The target is thymidylate kinase from Alphaproteobacteria.

Target sequence: MKKFITFEGGEGSGKTTQCKLLSNSLLKINEENMLTREPGGTVFSEKIRKILVNNSQLDLTVDSEILLIYAARHDHLKKVIIPSLRKKTVICDRFIHSTFAYQSSSKNFLTKLKFIHKNFAFNLMPDITIYLDIKPELGIERSLNHKKVETKFENKNILFHKQIRRNFINLEKKSKKIFKINGEKSEKKIHTQIVDIINSKHYFKKLLPYAL

Starting minibinder sequence: SDSDEDVEDGNLLLAFLEAGIKMTKPNKKSERSFFIVFNFFLKEFPLTPSQRRRLRRIERRAKRRFRQ

A model of the two together, with the target as the first chain:
């Protein structure tokens, strides 16, 4: 199996840009790779994404969110990620650690997650996870562009996003495979740090050059 | 579509829904939320006639579970 690399972080943390830059670095040494994302990556999974992301007003329980996420994840793994990993490196924007960060308020969460990931996600774990850490206020600003119309509503969102950040930091403290990077630096500095981390793992026959 | 892969995915979906009943506390919010998920899968997933019969049994079981 080729390498499975995941990117994690809150809203507006720059995951999409950094996924593309890493893909370009791999291409420079002729390492075939695939960019994908979760929830999504298949026709079925993209429909689930719309429910989870675009219609958060449905007031779904956390357990219902986990069921939807794992249906999407199973389909994406079976049809896209696992077949691709036989031949090429996969770079995935969000995976299990997003579920850990966003859905951990579920009662008996660790037991539930272990069970559902083993049985419905092939017990697949990333080889390495890059966590892009930013202040929630900056992430929200980047995500909304020109939406500063409801301060009270945005303060409520900030508290939620602060908790998400704490959850990611706690995951990074407990894992040797999660690497926290200051996402408030320039795109170039973030990219060079990511490439340096990946090169330190000796995953590829050649060292990755910087794409910038 | 009745490919072997589609039948296997249908069986996995049904196992998901059965597990979801057991994982979820029985109350009105959990019932409403579970049936949003259930109805999405009913609409979007091609099931065989046998799998549709099993899905109706899952639905009845969920309704009993969430009324407690």
């Amino acid at each position: 199996m080729k390498k499975f690399i995941t990117f994690e972080g809150g809203e507006g943390s720059g995951k999409t840009t950094q996924c593309k830059l890493l893909s370009n670095s791999l291409l420079k040494i002729n390492e075939e790779n695939m960019l994908t994302r979760e929830p999504g990556g298949t026709v079925f999974s993209e429909k689930i994404r719309k429910i989870l992301v675009n219609n958060s007003q449905l007031d779904l329980t956390v357990d219902s969110e986990i069921l939807l996420i794992y249906a999407a994840r199973h389909d994406h793994l079976k049809k896209v990620i696992i077949p691709s990993l036989r031949k090429k490196t996969v770079i995935c924007d969000r995976f299990i650690h997003s579920t850990f960060a966003y859905q951990s308020s579920s009662k008996n969460f660790l037991t539930k997650l272990k069970f559902i990931h083993k049985n419905f996600a092939f017990n697949l774990m990333p080889d390495i996870t890059i966590y892009l850490d930013i202040k929630p206020e900056l992430g929200i600003e980047r995500s909304l562009n020109h939406k500063k119309v409801e301060t009270k509503f945005e303060n409520k969102n900030i508290l939620f996003h602060k908790q998400i950040r704490r959850n990611f930091i706690n995951l990074e403290k407990k894992s040797k495979k999660i690497f926290k990077i200051n996402g408030e630096k320039s795109e170039k500095k973030i990219h060079t740090q990511i490439v340096d981390i990946i090169n330190s793992k000796h995953y590829f026959k050649k060292l990755l050059p910087y794409a910038l | 579509s009745d490919s072997d892969e589609d039948v296997e995915d249908g069986n996995l979906l049904l196992a998901f829904l059965e597990a979801g009943i057991k994982m979820t506390k029985p109350n009105k919010k959990s019932e409403r939320s579970f049936f949003i998920v259930f109805n999405f899968f009913l609409k979007e997933f091609p099931l065989t006639p046998s799998q549709r019969r099993r899905l109706r049994r899952i639905e009845r079981r969920a309704k009993r579970r969430f009324r407690q």

Every structure and binding outcome described here is computed, not measured.

## Variant 1: M23D

The binder's Met23 rests against the target's Lys112 and makes a backbone hydrogen bond to it. What happens with aspartate here?

Prediction: Binding is predicted to be reduced. The binder cannot be placed with confidence, so no new contacts can be described. A short, charged side chain may be a poor substitute for flexible, nonpolar methionine. The starting sequence remains the working design.

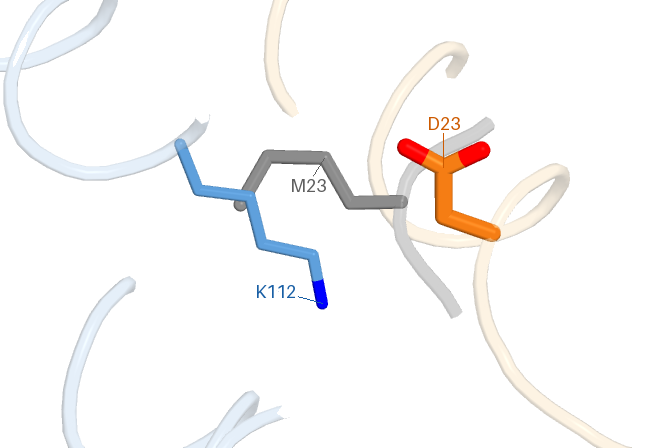
M23D beside target Lys112, with the old side chain gray, the new one orange and target residues blue. In every panel, a dashed line is a polar contact in that particular model; the text counts only contacts that most of the models share.

## Variant 2: D9H/T24M

Binder Asp9, in helix 1, sits near the target's likewise negative Asp75, while Thr24, in the loop, grazes target Asp63. How do histidine and methionine fare?

Prediction: Predicted binding is improved. His9 hydrogen-bonds to target Asp75 and Lys79, and Met24 lies against target Asp63, Ser64 and Leu67. Relief of charge repulsion and added packing may both contribute. Both swaps enter the working design.

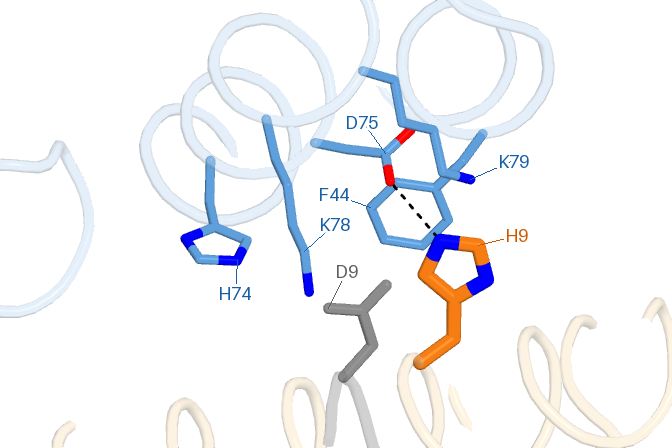
D9H with target Phe44, His74, Asp75, Lys78 and Lys79.

## Variant 3: A19V

Ala19, in the binder's first helix, has no consistent contact with the target. Does valine make a difference?

Prediction: Predicted binding is greatly improved. Val19 reaches target Leu67 and Phe120, probably filling hydrophobic space that alanine leaves empty, although several contacts elsewhere also shift. The swap is carried forward.

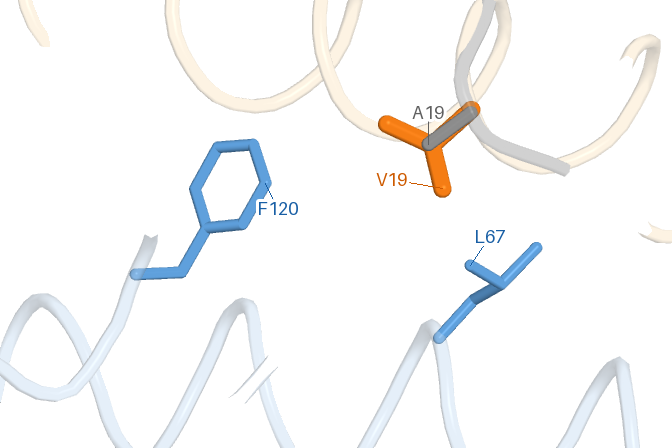
A19V with target Leu67 and Phe120.

## Variant 4: F16L

One helical turn away, binder Phe16 touches target Leu67, Tyr70, Ala71 and Phe120. What follows from trading its ring for leucine?

Prediction: The swap improves predicted binding and joins the working design. Leu16 keeps all these partners except Leu67, which binder Val19 also loses, while binder Leu12 gains target Phe120. The smaller side chain may let the helix settle more comfortably.

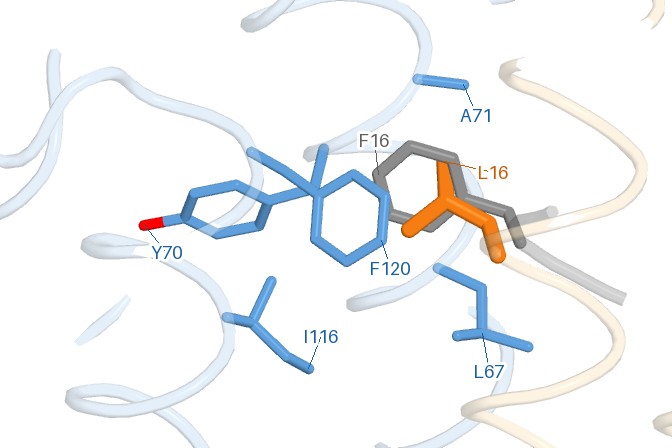
F16L among target Leu67, Tyr70, Ala71, Ile116 and Phe120.

## Variant 5: M24Y

Met24, in the binder's loop, now lies against target Asp63 and Ser64. How does tyrosine compare?

Prediction: Predicted binding is essentially unchanged. Tyr24 keeps both contacts, adds target Leu67 and hydrogen-bonds to Ser64. The new bonds may only repay the cost of taking polar groups out of water. The working design keeps Met24.

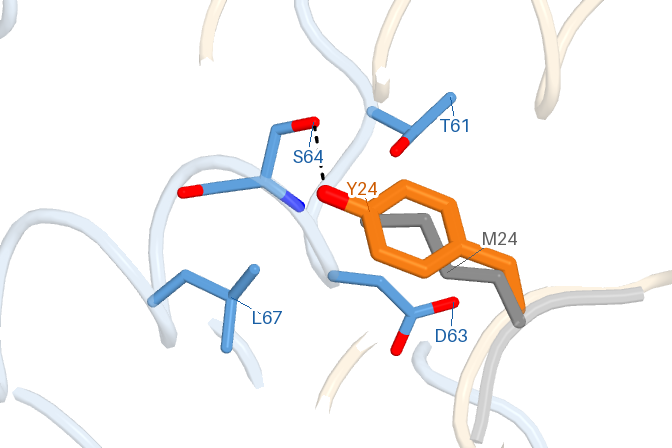
M24Y with target Thr61, Asp63, Ser64 and Leu67.

## Variant 6: H9Y/L13N

Binder His9 hydrogen-bonds to target Asp75 and Lys79, and both it and binder Leu13 touch target Phe44. What do tyrosine and asparagine do in their places?

Prediction: Together they reduce predicted binding, and neither is kept. Tyr9 preserves the hydrogen bonds but not the Phe44 contact, and Asn13 only brushes target Phe44 and Ala71. Lost nonpolar cover over Phe44 is a plausible cause, and either swap could contribute.

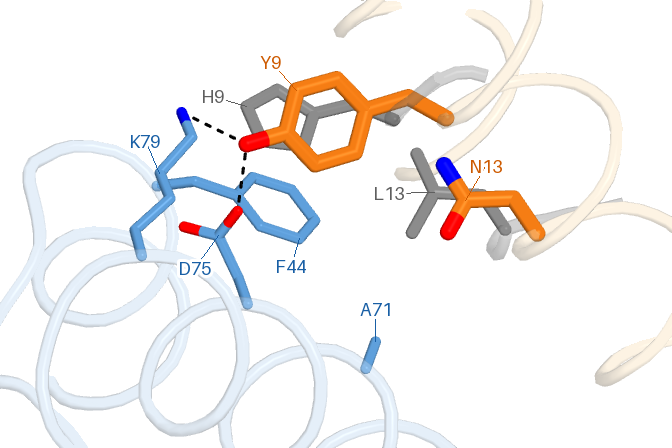
H9Y/L13N with target Phe44, Ala71, Asp75 and Lys79.

## Variant 7: E8Q/F34V

Binder Glu8, in helix 1, forms salt bridges with target Lys78 and Lys79, while Phe34, in helix 2, skims target Ser64. What is the effect of glutamine and valine?

Prediction: Predicted binding is reduced. Neutral Gln8 loses both salt bridges, and Val34 remains marginal at Ser64. The lost charge pairing is the likelier reason, though the swap at 34 cannot be cleared. Both are set aside.

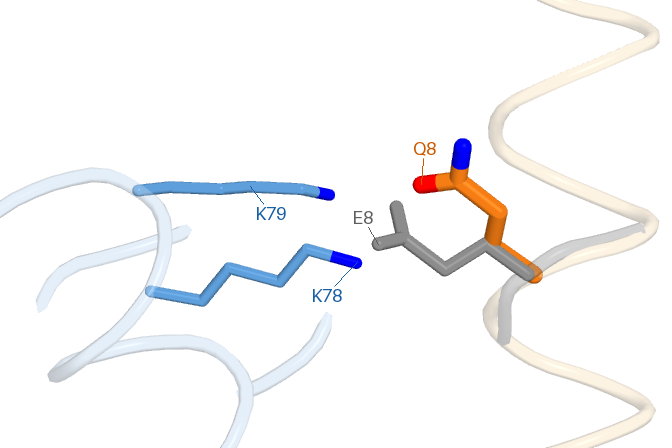
E8Q beside target Lys78 and Lys79.

## Variant 8: S33L

Ser33, in the binder's second helix, hydrogen-bonds to target Thr61 and Ser64, including the backbone of Thr61. How does leucine do here?

Prediction: Predicted binding is sharply reduced. Leu33 touches target Ser64 and Leu67, but the hydrogen bonds are gone. This spot appears to need a small hydroxyl-bearing side chain to pair with the target's polar groups. Ser33 stays.

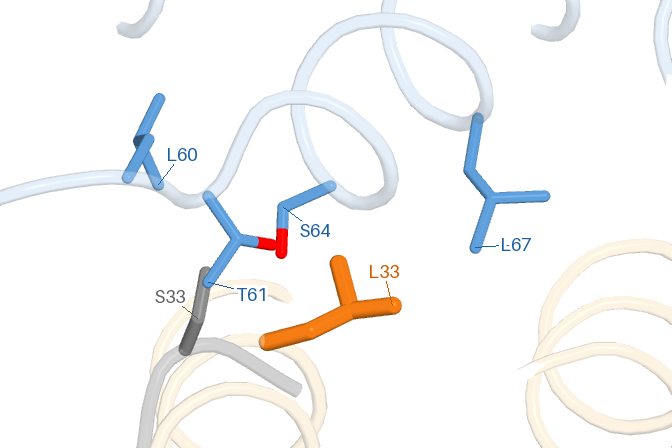
S33L with target Leu60, Thr61, Ser64 and Leu67.

## Variant 9: V37A

A turn further along helix 2, binder Val37 nestles against target Ser64 and Leu68. What if it becomes alanine?

Prediction: The result is a large reduction in predicted binding. Ala37 reaches only Leu68, and binder Phe40 loses contact with target Ile48 and Leu68. Removing two methyl groups probably leaves a gap and loosens the neighboring packing. Val37 is retained.

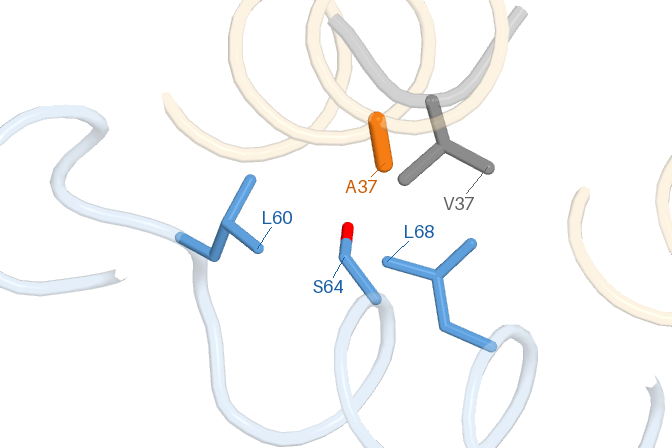
V37A with target Leu60, Ser64 and Leu68.

## Variant 10: L13A/A15S

In the binder's first helix, Leu13 touches target Phe44 and Ala15 touches target Phe120. How does the design respond to alanine and serine?

Prediction: The pair reduces predicted binding and is dropped. Ala13 has no lasting target contact, while Ser15 still meets Phe120. As in variant 6, replacing Leu13 may uncover Phe44, but a polar serine against an aromatic ring could also carry a cost.

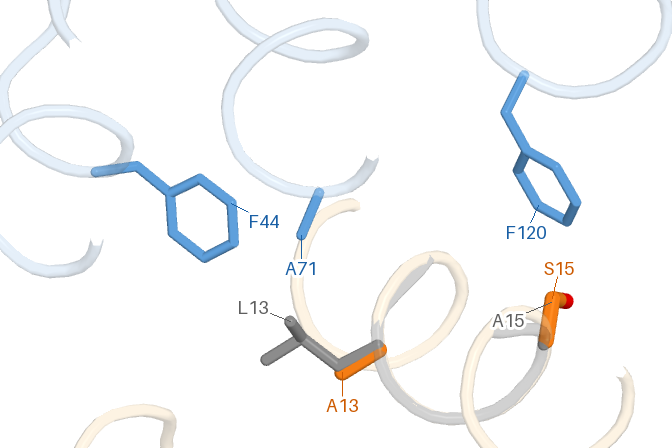
L13A/A15S with target Phe44, Ala71 and Phe120.

## Variant 11: E5D/V19T

Binder Glu5 forms a salt bridge with target Lys79 but lies near the negative Asp75, and binder Val19 contacts target Phe115, Ile116 and Phe120. What comes of aspartate and threonine?

Prediction: Predicted binding is about the same. Asp5 keeps the salt bridge, and Thr19 keeps both phenylalanines while losing Ile116. Threonine shares valine's branched shape, which may explain the tolerance. Neither swap is adopted.

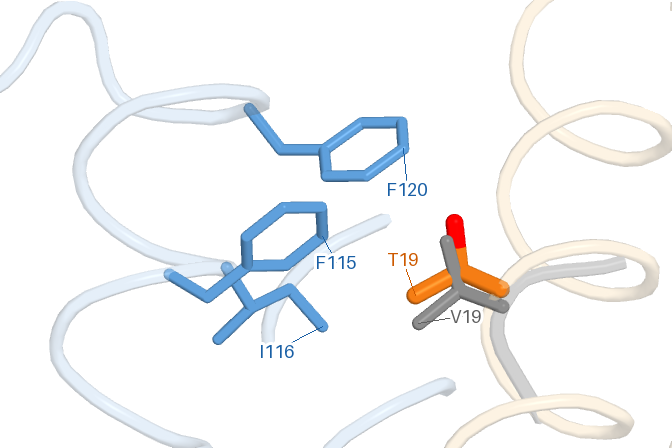
V19T with target Phe115, Ile116 and Phe120.

## Variant 12: E5D

Glu5, early in the binder's first helix, both leans on target Lys79 and pairs with its charge. What does aspartate do on its own?

Prediction: It leaves predicted binding effectively unchanged. Asp5 holds the salt bridge and avoids target Asp75 but gives up the packing against Lys79, effects that may cancel. This suggests that V19T is also close to neutral. Glu5 remains.

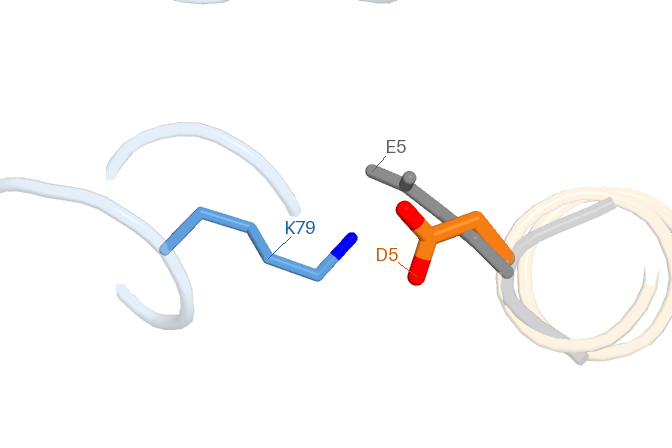
E5D beside target Lys79.

## Variant 13: E5A/A15V

Binder Glu5 pairs with target Lys79, and binder Ala15 rests on target Phe120. What happens when the first loses its charge and the second grows?

Prediction: No clear change in predicted binding results. Ala5 hardly reaches Lys79, and Val15 contacts Phe120 as alanine does. The salt bridge may be worth little when offset by repulsion from target Asp75, though the two swaps could also compensate for each other. The working design stands.

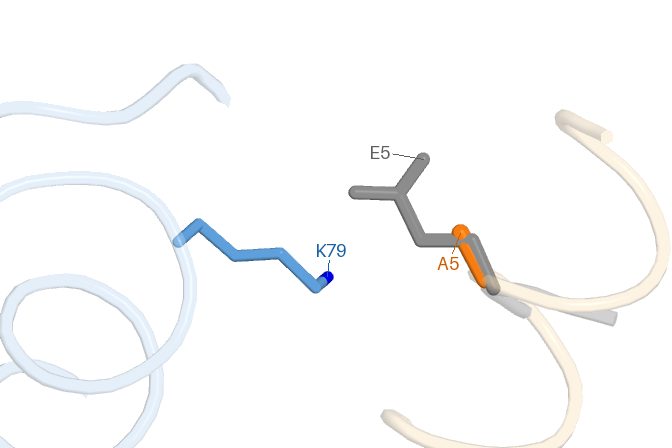
E5A beside target Lys79.

## Variant 14: V37I

Binder Val37 sits against target Ser64 and Leu68. How does isoleucine, one carbon larger, compare?

Prediction: Predicted binding is practically unchanged. Ile37 has the same two partners. Taken with V37A, this suggests that valine already fills the space adequately, and the working design keeps it.

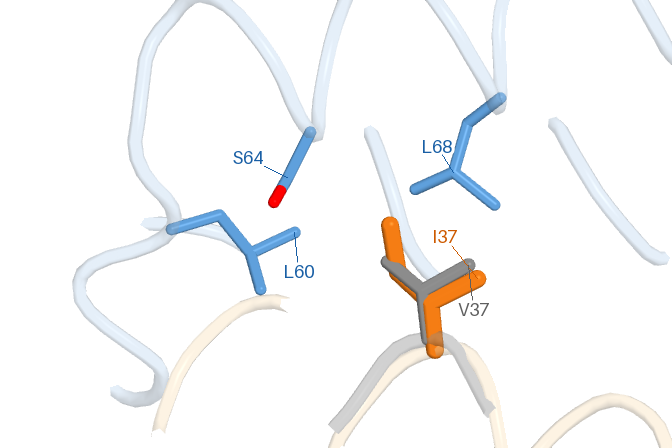
V37I with target Leu60, Ser64 and Leu68.

## Variant 15: R32A/F34H

In the binder's second helix, Arg32 forms a salt bridge with target Asp59, and Phe34 grazes target Ser64. What do alanine and histidine bring?

Prediction: Predicted binding is reduced, so neither is carried forward. Ala32 makes no sustained contact, His34 only skims Ser64, and binder Val37 loses its contact with that serine. The missing salt bridge is a likely cause. However, both variants that replace Phe34 do worse, so its ring may matter in a way the contacts do not show.

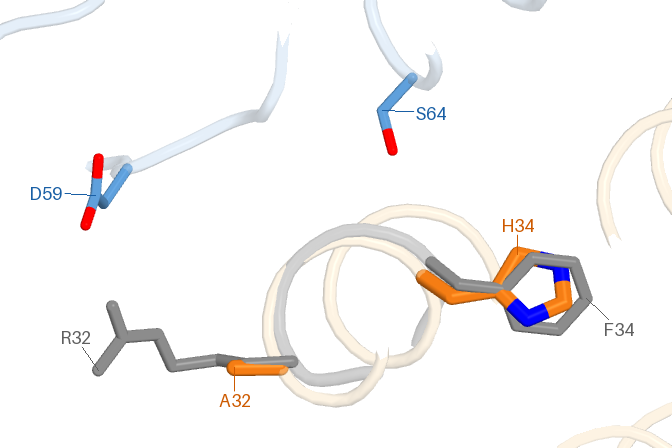
R32A/F34H with target Asp59 and Ser64.

## What the target wants from a binder

The best design overall is variant 4, which carries D9H/F16L/A19V/T24M. Its predicted binding is greatly improved over the start, and its interface is modelled with confidence.

Final sequence: SDSDEDVEHGNLLLALLEVGIKMMKPNKKSERSFFIVFNFFLKEFPLTPSQRRRLRRIERRAKRRFRQ

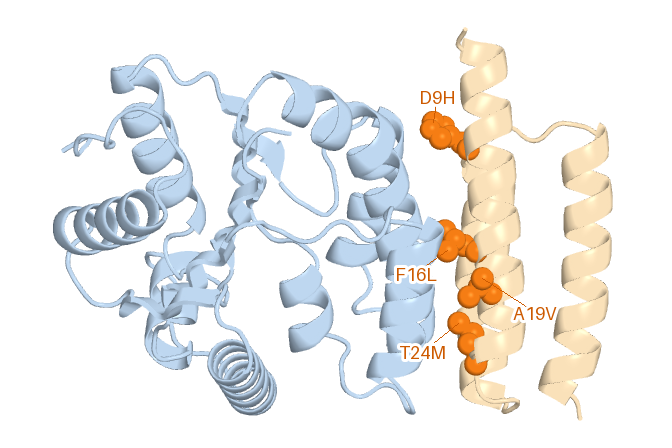
The whole final complex, with the target pale blue, the binder pale orange and side chains that differ from the start as orange spheres.

Along binder helix 1, the predictions favor medium-sized nonpolar side chains: Leu12, Leu13, Leu16 and Val19 together cover target Phe44, Tyr70, Ala71, Phe115, Ile116 and Phe120. Leucine is preferred to phenylalanine at 16, and a branched side chain to alanine at 19. Beside this patch, the favored design sets Glu8 against target Lys78 and Lys79, and a hydrogen-bonding histidine at 9 against target Asp75.

Around the binder's loop, methionine is favored over aspartate at 23, and methionine or tyrosine serves at 24. In helix 2, the predictions strongly favor Ser33 for hydrogen bonds to target Thr61 and Ser64, and valine or isoleucine at 37 against target Ser64 and Leu68. Binder Arg32 pairs with target Asp59, while the binder's Ile36, Phe40, Phe41 and Phe45 add nonpolar contacts that no variant tests.

Binder positions 5 and 15 appear to allow some variation. The predictions argue most clearly against a bulky nonpolar residue at 33, alanine at 19 or 37, and aspartate at 23. With less certainty, because the swaps come in pairs, they also argue against an acid at 9 and against giving up Glu8, Leu13, Arg32 or Phe34.